# Substitutions in an antibody Fv directed at a bacterial DUF1801 protein

How can antibody loops complement a surface that mixes aromatic rings, opposite charges and exposed backbone? Rings invite nonpolar contact, while polar groups need partners to replace the water they lose. This is the problem posed by the target, a bacterial DUF1801 domain-containing protein. All structures and binding outcomes here are computed with a model, and none is measured.

Target: MTVHPGDLSVEAYLAAVPEQRRPALERLRELVHQHLPDHVEDMTYKMPSYSANGQVEVAFASQKQYISVYFLLPSVMQQHHDRLQGHNYGKCCLRFSHPDRIDWPLLADLLVTTRSAEDRSCS

Starting Fv: VH: QVQLVQSGGEVKKPGASVKVSCKASGYSSNINFMSWVRQAPGQGLEWMGWIIALFELEKYAQKVQGRVSMTIDTHTSTANMELRSLRSDDTAVYYCAKLSGGGNNNLSTLTMAVWGQGTTVTVSS VL: DVVMTQSPLSLPVTLGQPASISCRSSQSLLDSKGNTVLSWFQQRPGQSPRRLIYKASNRDSGVPDRFSGSGSGTDFTLKISRVEAEDVGVYYCMQNLSDSWTFGGGTKVEIK

Here is the predicted structure of the unmutated complex.
């Protein structure tokens, strides 16, 4: 893979995140690859982004105040609505204030749901 | 068939702030991906910044960095650009634009597909 | 920053004749996926800009066939095969490969 000016690699992105978050984001990258092995990984939204058929379906980032995980197919978050209660979430994102707060079983289930989904992206 | 309608022109004194709004309407009025461009009288186009509200990403041109803020309210389909500490050389027509890459949401190929009508901001003492 | 240089600055043309506008970037605009990240915009007198071409050669919806874009790397061309009166205006190239986007200085097309 060739890095071009203006492009970042996922490896370079992860090297630049806060040290405290890096192990969790690396684990998240592995989890996404485990459940979405045919998705293309790149930096489409300036963050690790995972596409099928040219459409980004999952992305994640180290934001200023939290780790954000995006599930861009509308039905994915909706199917798990009851499990989202108690979390910081938006229409297409799930936010964790600290790596120790990450709900790994929930993220795995959301990825499984993404793999089998047929609906359109959030945006 | 999305349309972008901007707020009306304004006259400001140096040191003041201006807020230009940009409201999307029509089919596919989702405005998560926006850019602002300005044009001083008799001059070319100058990019001011882009914002992707969904991903909490934004980038501002270095010339206005620290003086500009861009927001998008996706519920009202309204984008706002605020420019603070105005100078006379901020006199320009300010355009909002919705980004599109012809079907793909690859950020490196998204550019200004739909433009607002422009808002004239005049800064004079 | 990526510098975008347009030529000519002013282009007087005869109706019905071809016109060609050049744009040069200070560095390659090829991204890691093979896209050339260059767009062309038209601004008619008194109007908002309008995108004509994206990814160097793709015409936007509703743009007449007489407009075509070409080029790769650092050298790009916008051609109008047969200039019409409505084509008067200023044409801008722009790169968005980097996070900081830059326009060319513009080329004014006039009927002579």
């Amino acid at each position: 893979m060739t890095v071009h000016p203006g492009d970042l690699s996922v490896e370079a992105y992860l090297a630049a995140v806060p040290e405290q978050r890096r192990p969790a984001l690396e684990r998240l990258r592995e989890l996404v690859h485990q459940h979405l092995p045919d998705h293309v990984e790149d930096m489409t939204y300036k963050m690790p982004s995972y596409s099928a058929n040219g459409q980004v379906e999952v992305a994640f980032a180290s934001q200023k105040q939290y780790i954000s995980v995006y599930f861009l197919l509308p039905s994915v978050m909706q199917q798990h609505h009851d499990r989202l209660q108690g979390h910081n979430y938006g229409k297409c994102c799930l936010r964790f204030s600290h790596p120790d707060r990450i709900d790994w079983p929930l993220l795995a289930d959301l990825l499984v749901t993404t793999r089998s989904a047929e609906d359109r992206s959030c945006s | 068939q999305v349309q972008l309608v901007q707020s009306g022109g304004e006259v400001k004194k140096p040191g003041a702030s201006v807020k230009v709004s940009c409201k999307a309407s029509g089919y596919s009025s989702n405005i998560n991906f926006m850019s602002w461009v300005r044009q001083a009288p008799g001059q070319g186009l100058e990019w001011m910044g882009w914002i992707i509200a969904l991903f909490e990403l934004e980038k501002y041109a270095q010339k206005v960095q620290g003086r500009v803020s861009m927001t998008i309210d996706t519920h009202t389909s309204t984008a706002n650009m605020e420019l603070r500490s105005l100078r006379s050389d901020d006199t320009a027509v300010y355009y909002c634009a919705k980004l599109s890459g012809g079907g793909n949401n690859n950020l490196s190929t998204l550019t200004m597909a739909v433009w607002g009508q422009g808002t004239t901001v005049t800064v004079s003492s | 920053d990526v510098v975008m240089t347009q030529s000519p600055l002013s282009l007087p043309v005869t109706l019905g004749q071809p016109a060609s506008i050049s744009c040069r970037s200070s560095q390659s605009l090829l991204d890691s996926k093979g896209n050339t990240v260059l767009s062309w915009f038209q601004q008619r007198p008194g109007q908002s800009p309008r995108r004509l071409i994206y990814k160097a050669s793709n015409r936007d919806s509703g743009v007449p066939d007489r407009f075509s874009g070409s080029g790769s790397g650092t050298d790009f061309t916008l051609k109008i095969s047969r200039v019409e009166a409505e084509d008067v205006g200023v044409y801008y190239c722009m790169q968005n490969l980097s996070d900081s986007w830059t326009f060319g200085g513009g080329t004014k097309v006039e009927i002579k």

Numbering is sequential along each chain. Binder residues are marked VH or VL, and the parent is the best design so far.

Initially, VH CDR-H2 meets target Tyr45, Lys46, Met47, Gln63, Tyr66, Tyr70, Leu72 and Arg95. CDR-H3 lies along the target's Thr44–Lys46 loop, while VL forms salt bridges with target Asp42 and Lys46.

## VH p.Asn32His, VH p.Glu56Trp and VL p.Leu30Tyr

Modeling suggests that these substitutions together cost much of the binder's affinity. No reliable pose emerges. In the parent, VH Asn32 and VL Leu30 make no steady contact, whereas VH Glu56 in CDR-H2 hydrogen-bonds to target Tyr66 and pairs with Arg95. Losing that carboxylate is a plausible cause, although the substitutions are not separated.

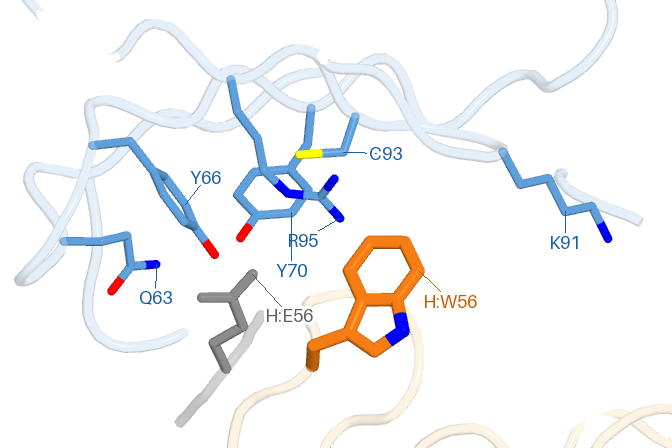
VH p.Glu56Trp near target Tyr66 and Arg95, with the old side chain gray, the new one orange and target residues blue. Here and below, any dashes link polar atoms that lie close in one sampled model; the text follows the consensus of the predictions, so the two can differ.

## VH p.Asn104Leu

If VH p.Asn104Leu is introduced, the predicted verdict is impairment. This CDR-H3 asparagine has no steady partner, and leucine only grazes target Thr44 and Val56. Meanwhile VL Lys33 loses its packing against target Asp42. The added hydrophobic surface apparently finds too little to bury.

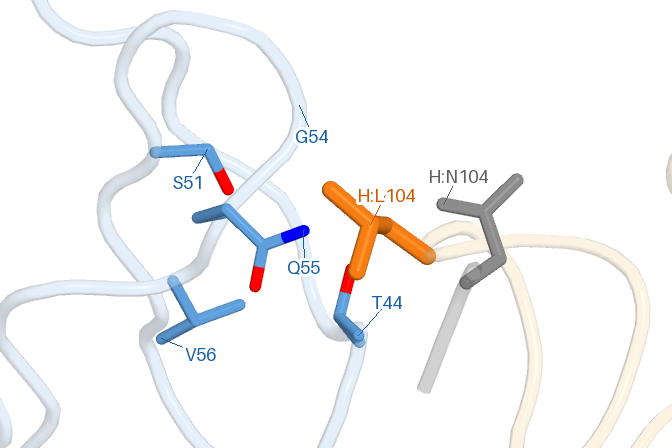
VH p.Asn104Leu near target Thr44 and Val56, with the parent superposed on the new pose.

## VH p.Leu57Pro, VH p.Asn106Ile and VL p.Ser32Ala

The predicted effect of this combination is strongly unfavorable, and the model cannot place the binder with confidence. In the parent, VH Leu57 rests against target Lys46, VH Asn106 against Thr44, and VL Ser32 just brushes Asp7. Proline could distort CDR-H2, but any of the substitutions may contribute.

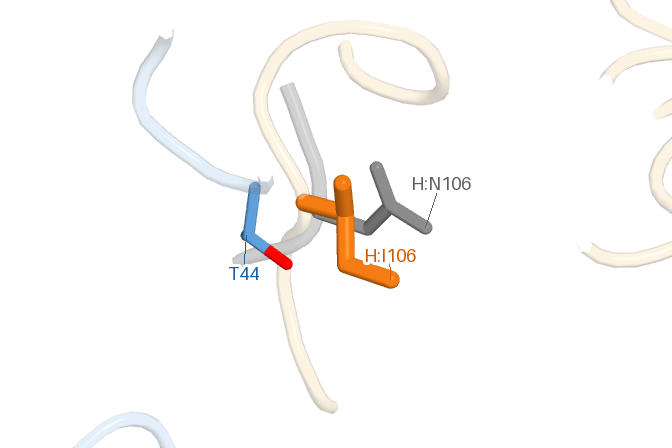
VH p.Asn106Ile near target Thr44, with the variant superposed on the parent's pose.

## VH p.Leu54Ile, VL p.Leu30Ile and VL p.Lys33Leu

This variant is expected to be less able to bind. VL Lys33 in CDR-L1 forms a salt bridge with target Asp42 and a hydrogen bond to Thr44; leucine can make neither and only skims the area. VH position 54 stays marginal and VL position 30 stays out of contact. The pose shifts, and VH Leu107 loses contact with target Lys46. Depriving Asp42 of a polar partner is a likely contributor, though not isolated.

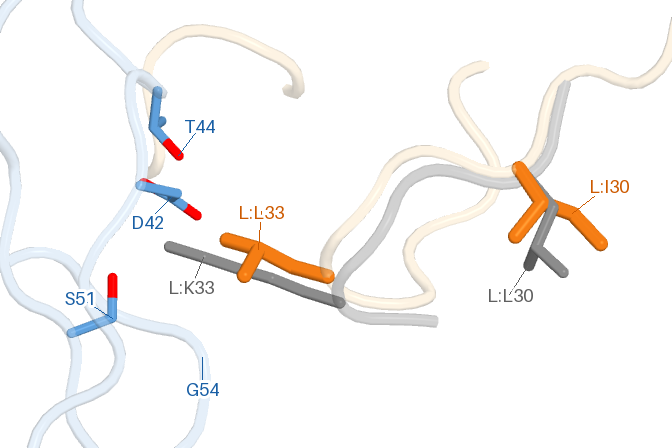
VL p.Lys33Leu and p.Leu30Ile with target Asp42 and Thr44, the parent superposed on the new pose.

## VH p.Phe33Trp

Comparing VH p.Phe33Trp with the parent gives the parent a large predicted advantage. Phenylalanine in CDR-H1 lies against target Tyr45, whereas the tryptophan variant has no dependable pose. The larger ring system may not fit.

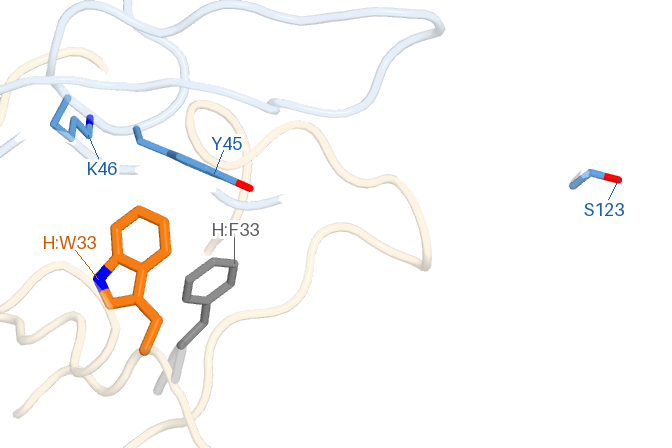
VH p.Phe33Trp near target Tyr45 and Lys46.

## VH p.Phe55Thr

VH p.Phe55Thr greatly weakens predicted binding and leaves the docking uncertain. This CDR-H2 phenylalanine nestles among target Tyr45, Met47, Tyr70 and Leu72, with its backbone hydrogen-bonded to Gln63. Small, polar threonine is probably a poor match for that hydrophobic patch.

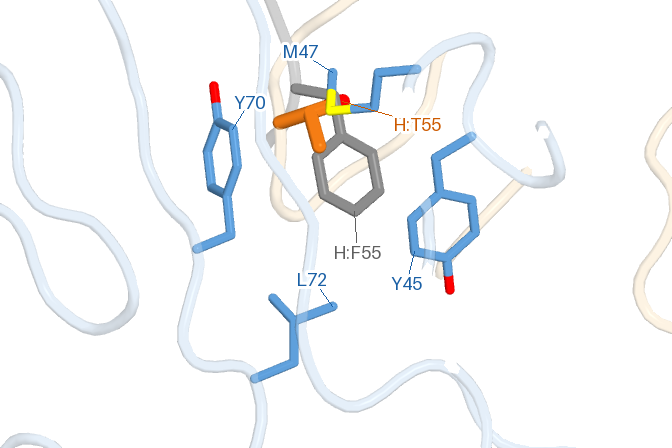
VH p.Phe55Thr with target Tyr45, Met47, Tyr70 and Leu72.

## VH p.Glu56Gln

Modeling suggests a large loss of affinity upon VH p.Glu56Gln. No trustworthy pose remains. Glutamine preserves glutamate's shape but cannot form the salt bridge with target Arg95, and is a weaker hydrogen-bond acceptor for Tyr66. Together with the tryptophan variant, this points to a need for the carboxylate.

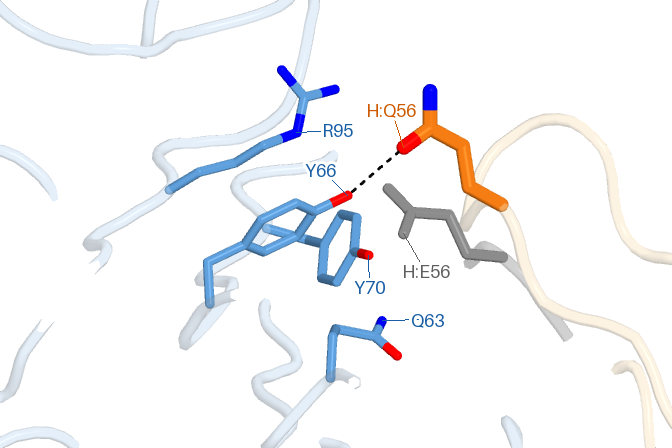
VH p.Glu56Gln near target Gln63, Tyr66 and Arg95.

## VH p.Phe55Tyr

With VH p.Phe55Tyr, the computed verdict is severe impairment, and the model settles on no clear arrangement. The ring is retained, but its new hydroxyl may crowd target Met47, Tyr70 and Leu72 or be buried without a partner. Both replacements tried here suggest a preference for a wholly nonpolar ring.

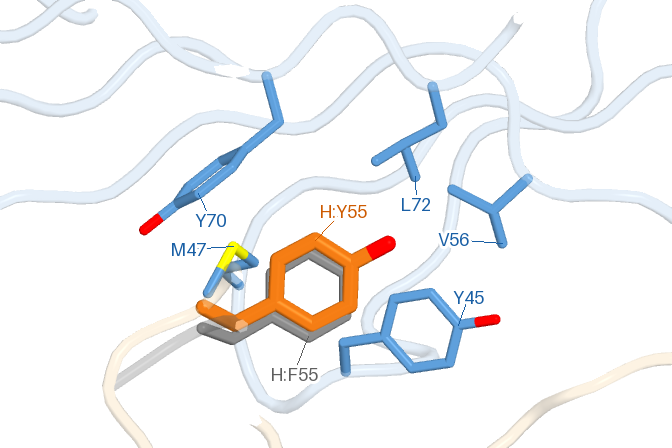
VH p.Phe55Tyr with target Tyr45, Met47, Tyr70 and Leu72.

## VH p.Asn105Tyr, VH p.Leu107Ile and VL p.Lys33Gln

The modeled effect of these substitutions is unfavorable. VH Tyr105 loses the backbone hydrogen bond to target Tyr45 and only brushes Thr44. VH Ile107 keeps contact with target Lys46 but loses the main-chain bond to Thr44. VL Gln33 no longer engages target Asp42 or Thr44. Several polar anchors disappear together, so their shares are unknown.

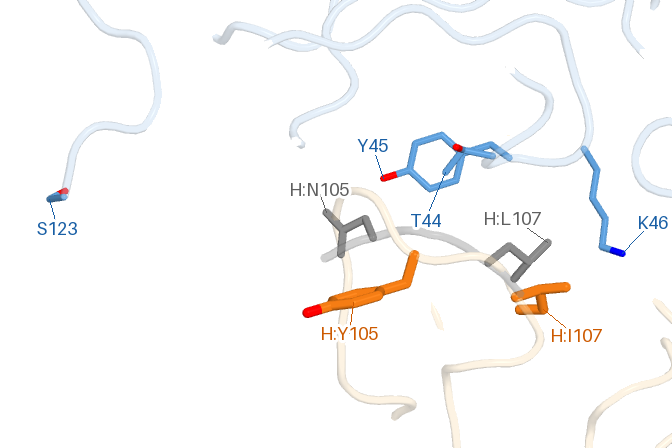
VH p.Leu107Ile and p.Asn105Tyr along target Thr44, Tyr45 and Lys46.

## VH p.Phe33Trp, VH p.Leu54Lys and VH p.Asn106Ser

This variant is predicted to be far less able to bind, and its placement is unresolved. VH p.Phe33Trp, beside target Tyr45, already produces such a result alone. Little can therefore be learned about adding charge at VH Leu54, near target Tyr70, Leu72 and Cys92, or shortening VH Asn106, against Thr44.

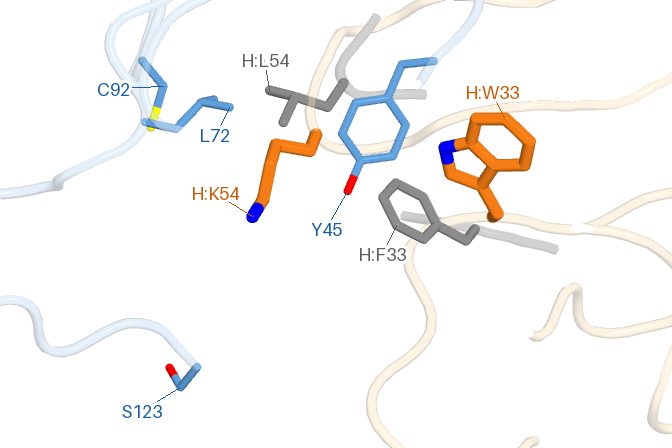
VH p.Leu54Lys and p.Phe33Trp near target Tyr45, Leu72 and Cys92.

## VH p.Leu107Pro

Between VH p.Leu107Pro and the parent, the predicted advantage goes to the parent. The variant's pose is uncertain. Leucine in CDR-H3 contacts target Lys46 and bonds backbone to backbone with Thr44. Proline lacks an amide hydrogen and restricts the chain, which may disrupt the pairing that the isoleucine variant also loses.

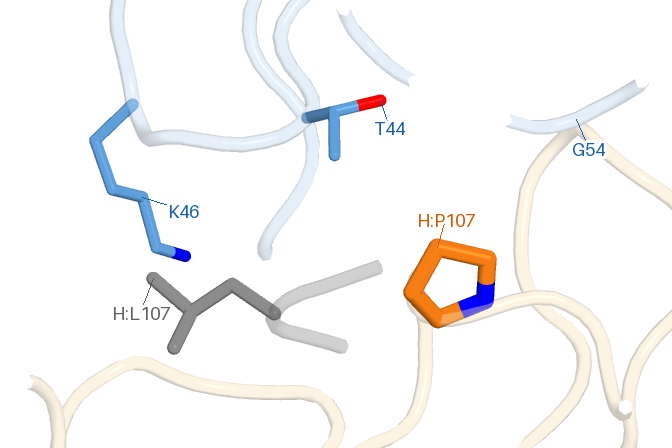
VH p.Leu107Pro near target Thr44 and Lys46, with the variant superposed on the parent's pose.

## VH p.Leu57Ile, VH p.Ser100Asp and VH p.Asn106Tyr

Together these substitutions improve predicted binding, and the variant becomes the parent. VH Tyr106 extends asparagine's contact with target Thr44 to Ser51 and Gly54, and hydrogen-bonds to Ser51. VH Ile57 adds target Tyr45 to the existing Lys46 contact. VH position 100 has no steady partner before or after.

The pose shifts. VH Leu107 releases target Lys46, but new hydrogen bonds join the VH Gly103 backbone to target Gln55, and VH Asn104 and Asn105 to the backbones of target Gly54 and Val56, respectively. This broader CDR-H3 footprint may explain the gain, although no substitution can be credited alone.

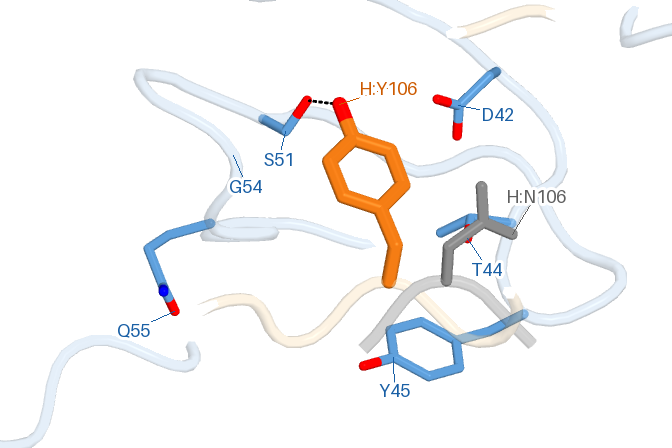
VH p.Asn106Tyr with target Thr44, Ser51 and Gly54.

## VL p.Lys33His

Modeling suggests that the binder gains affinity upon VL p.Lys33His, which is carried forward. Lysine's salt bridge and packing with target Asp42 give way to a hydrogen bond, while VL Asp99 comes near the like-charged target Asp7. Since the leucine and glutamine variants both lose the bond to Asp42, a well-placed donor may matter more than a full charge.

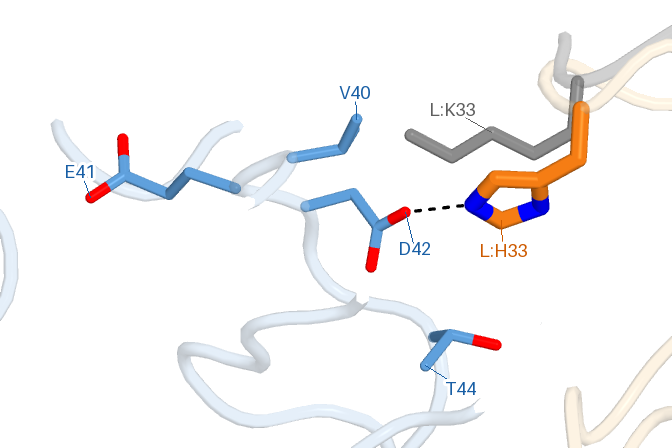
VL p.Lys33His near target Asp42 and Thr44.

## VL p.Asp99Asn

If VL p.Asp99Asn is introduced, the predicted verdict is essentially no change, and the parent is kept. In CDR-L3, the salt bridge to target Lys46 becomes a hydrogen bond, and the repulsion from Asp7 disappears. VH Phe33 also regains contact with target Tyr45. These gains and losses may cancel.

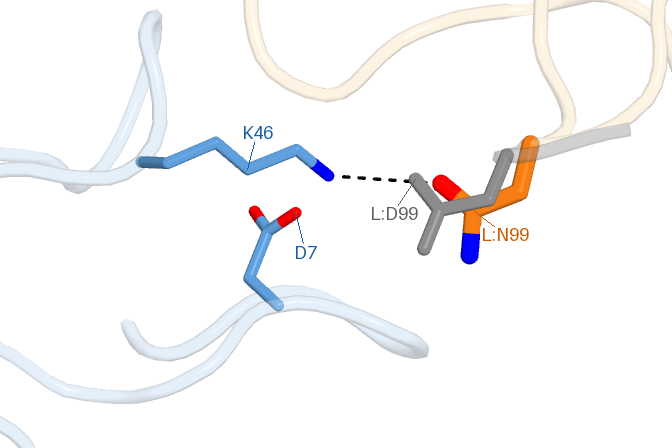
VL p.Asp99Asn with target Asp7 and Lys46.

## VL p.Leu97Ile

The computed effect of VL p.Leu97Ile is favorable, and it is retained. Neither side chain at this CDR-L3 position has steady target contact. However, VL Asp99 now rests against target Lys46 and is clear of Asp7, and VH Phe33 meets Tyr45 again. The β-branched residue may reposition the loop, but the contacts do not establish how.

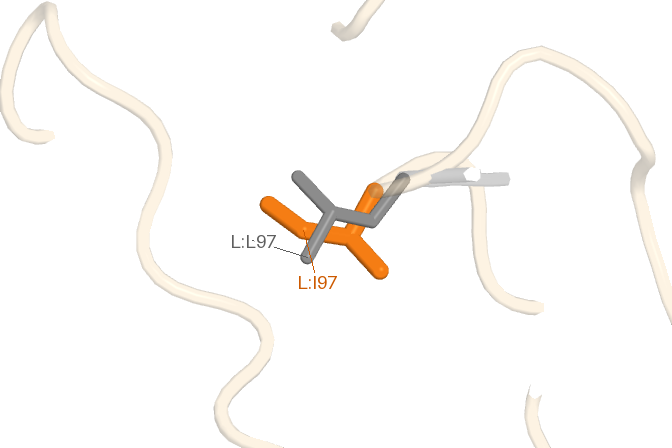
VL p.Leu97Ile, with no target residue close enough to be drawn.

## The resulting design

The best design carries VH p.Leu57Ile, p.Ser100Asp and p.Asn106Tyr with VL p.Lys33His and p.Leu97Ile. Its interface is modeled with confidence, and its predicted binding is far better than that of the starting Fv.

Final Fv: VH: QVQLVQSGGEVKKPGASVKVSCKASGYSSNINFMSWVRQAPGQGLEWMGWIIALFEIEKYAQKVQGRVSMTIDTHTSTANMELRSLRSDDTAVYYCAKLDGGGNNYLSTLTMAVWGQGTTVTVSS VL: DVVMTQSPLSLPVTLGQPASISCRSSQSLLDSHGNTVLSWFQQRPGQSPRRLIYKASNRDSGVPDRFSGSGSGTDFTLKISRVEAEDVGVYYCMQNISDSWTFGGGTKVEIK

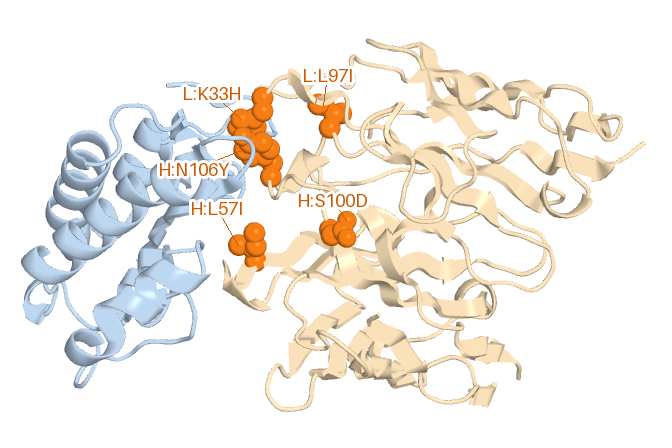
The final complex, with the target pale blue, the binder pale orange and side chains that differ from the start as orange spheres.

## What the target asks of a binder

The predictions favor nonpolar cover around target Tyr45: phenylalanine at VH 33, isoleucines at VH 52 and 57, and phenylalanine at VH 55, which also reaches Met47, Tyr70 and Leu72. Glutamate is preferred at VH 56, where it keeps its hydrogen bond to target Tyr66, although the Arg95 salt bridge is absent from the final model.

In CDR-H3, the favored arrangement hydrogen-bonds to target Thr44, Tyr45 and Gly54–Val56 through VH Gly103, Asn104, Asn105 and Leu107, with VH Tyr106 reaching Ser51. Target Asp42 suits a donor such as histidine at VL 33, and Lys46 accepts aspartate or asparagine at VL 99, with isoleucine favored nearby at VL 97.

The predictions disfavor enlarging VH Phe33, shrinking or hydroxylating VH Phe55, neutralizing VH Glu56, placing leucine at VH 104 or proline at VH 107, and combinations that leave target Asp42 without a polar partner.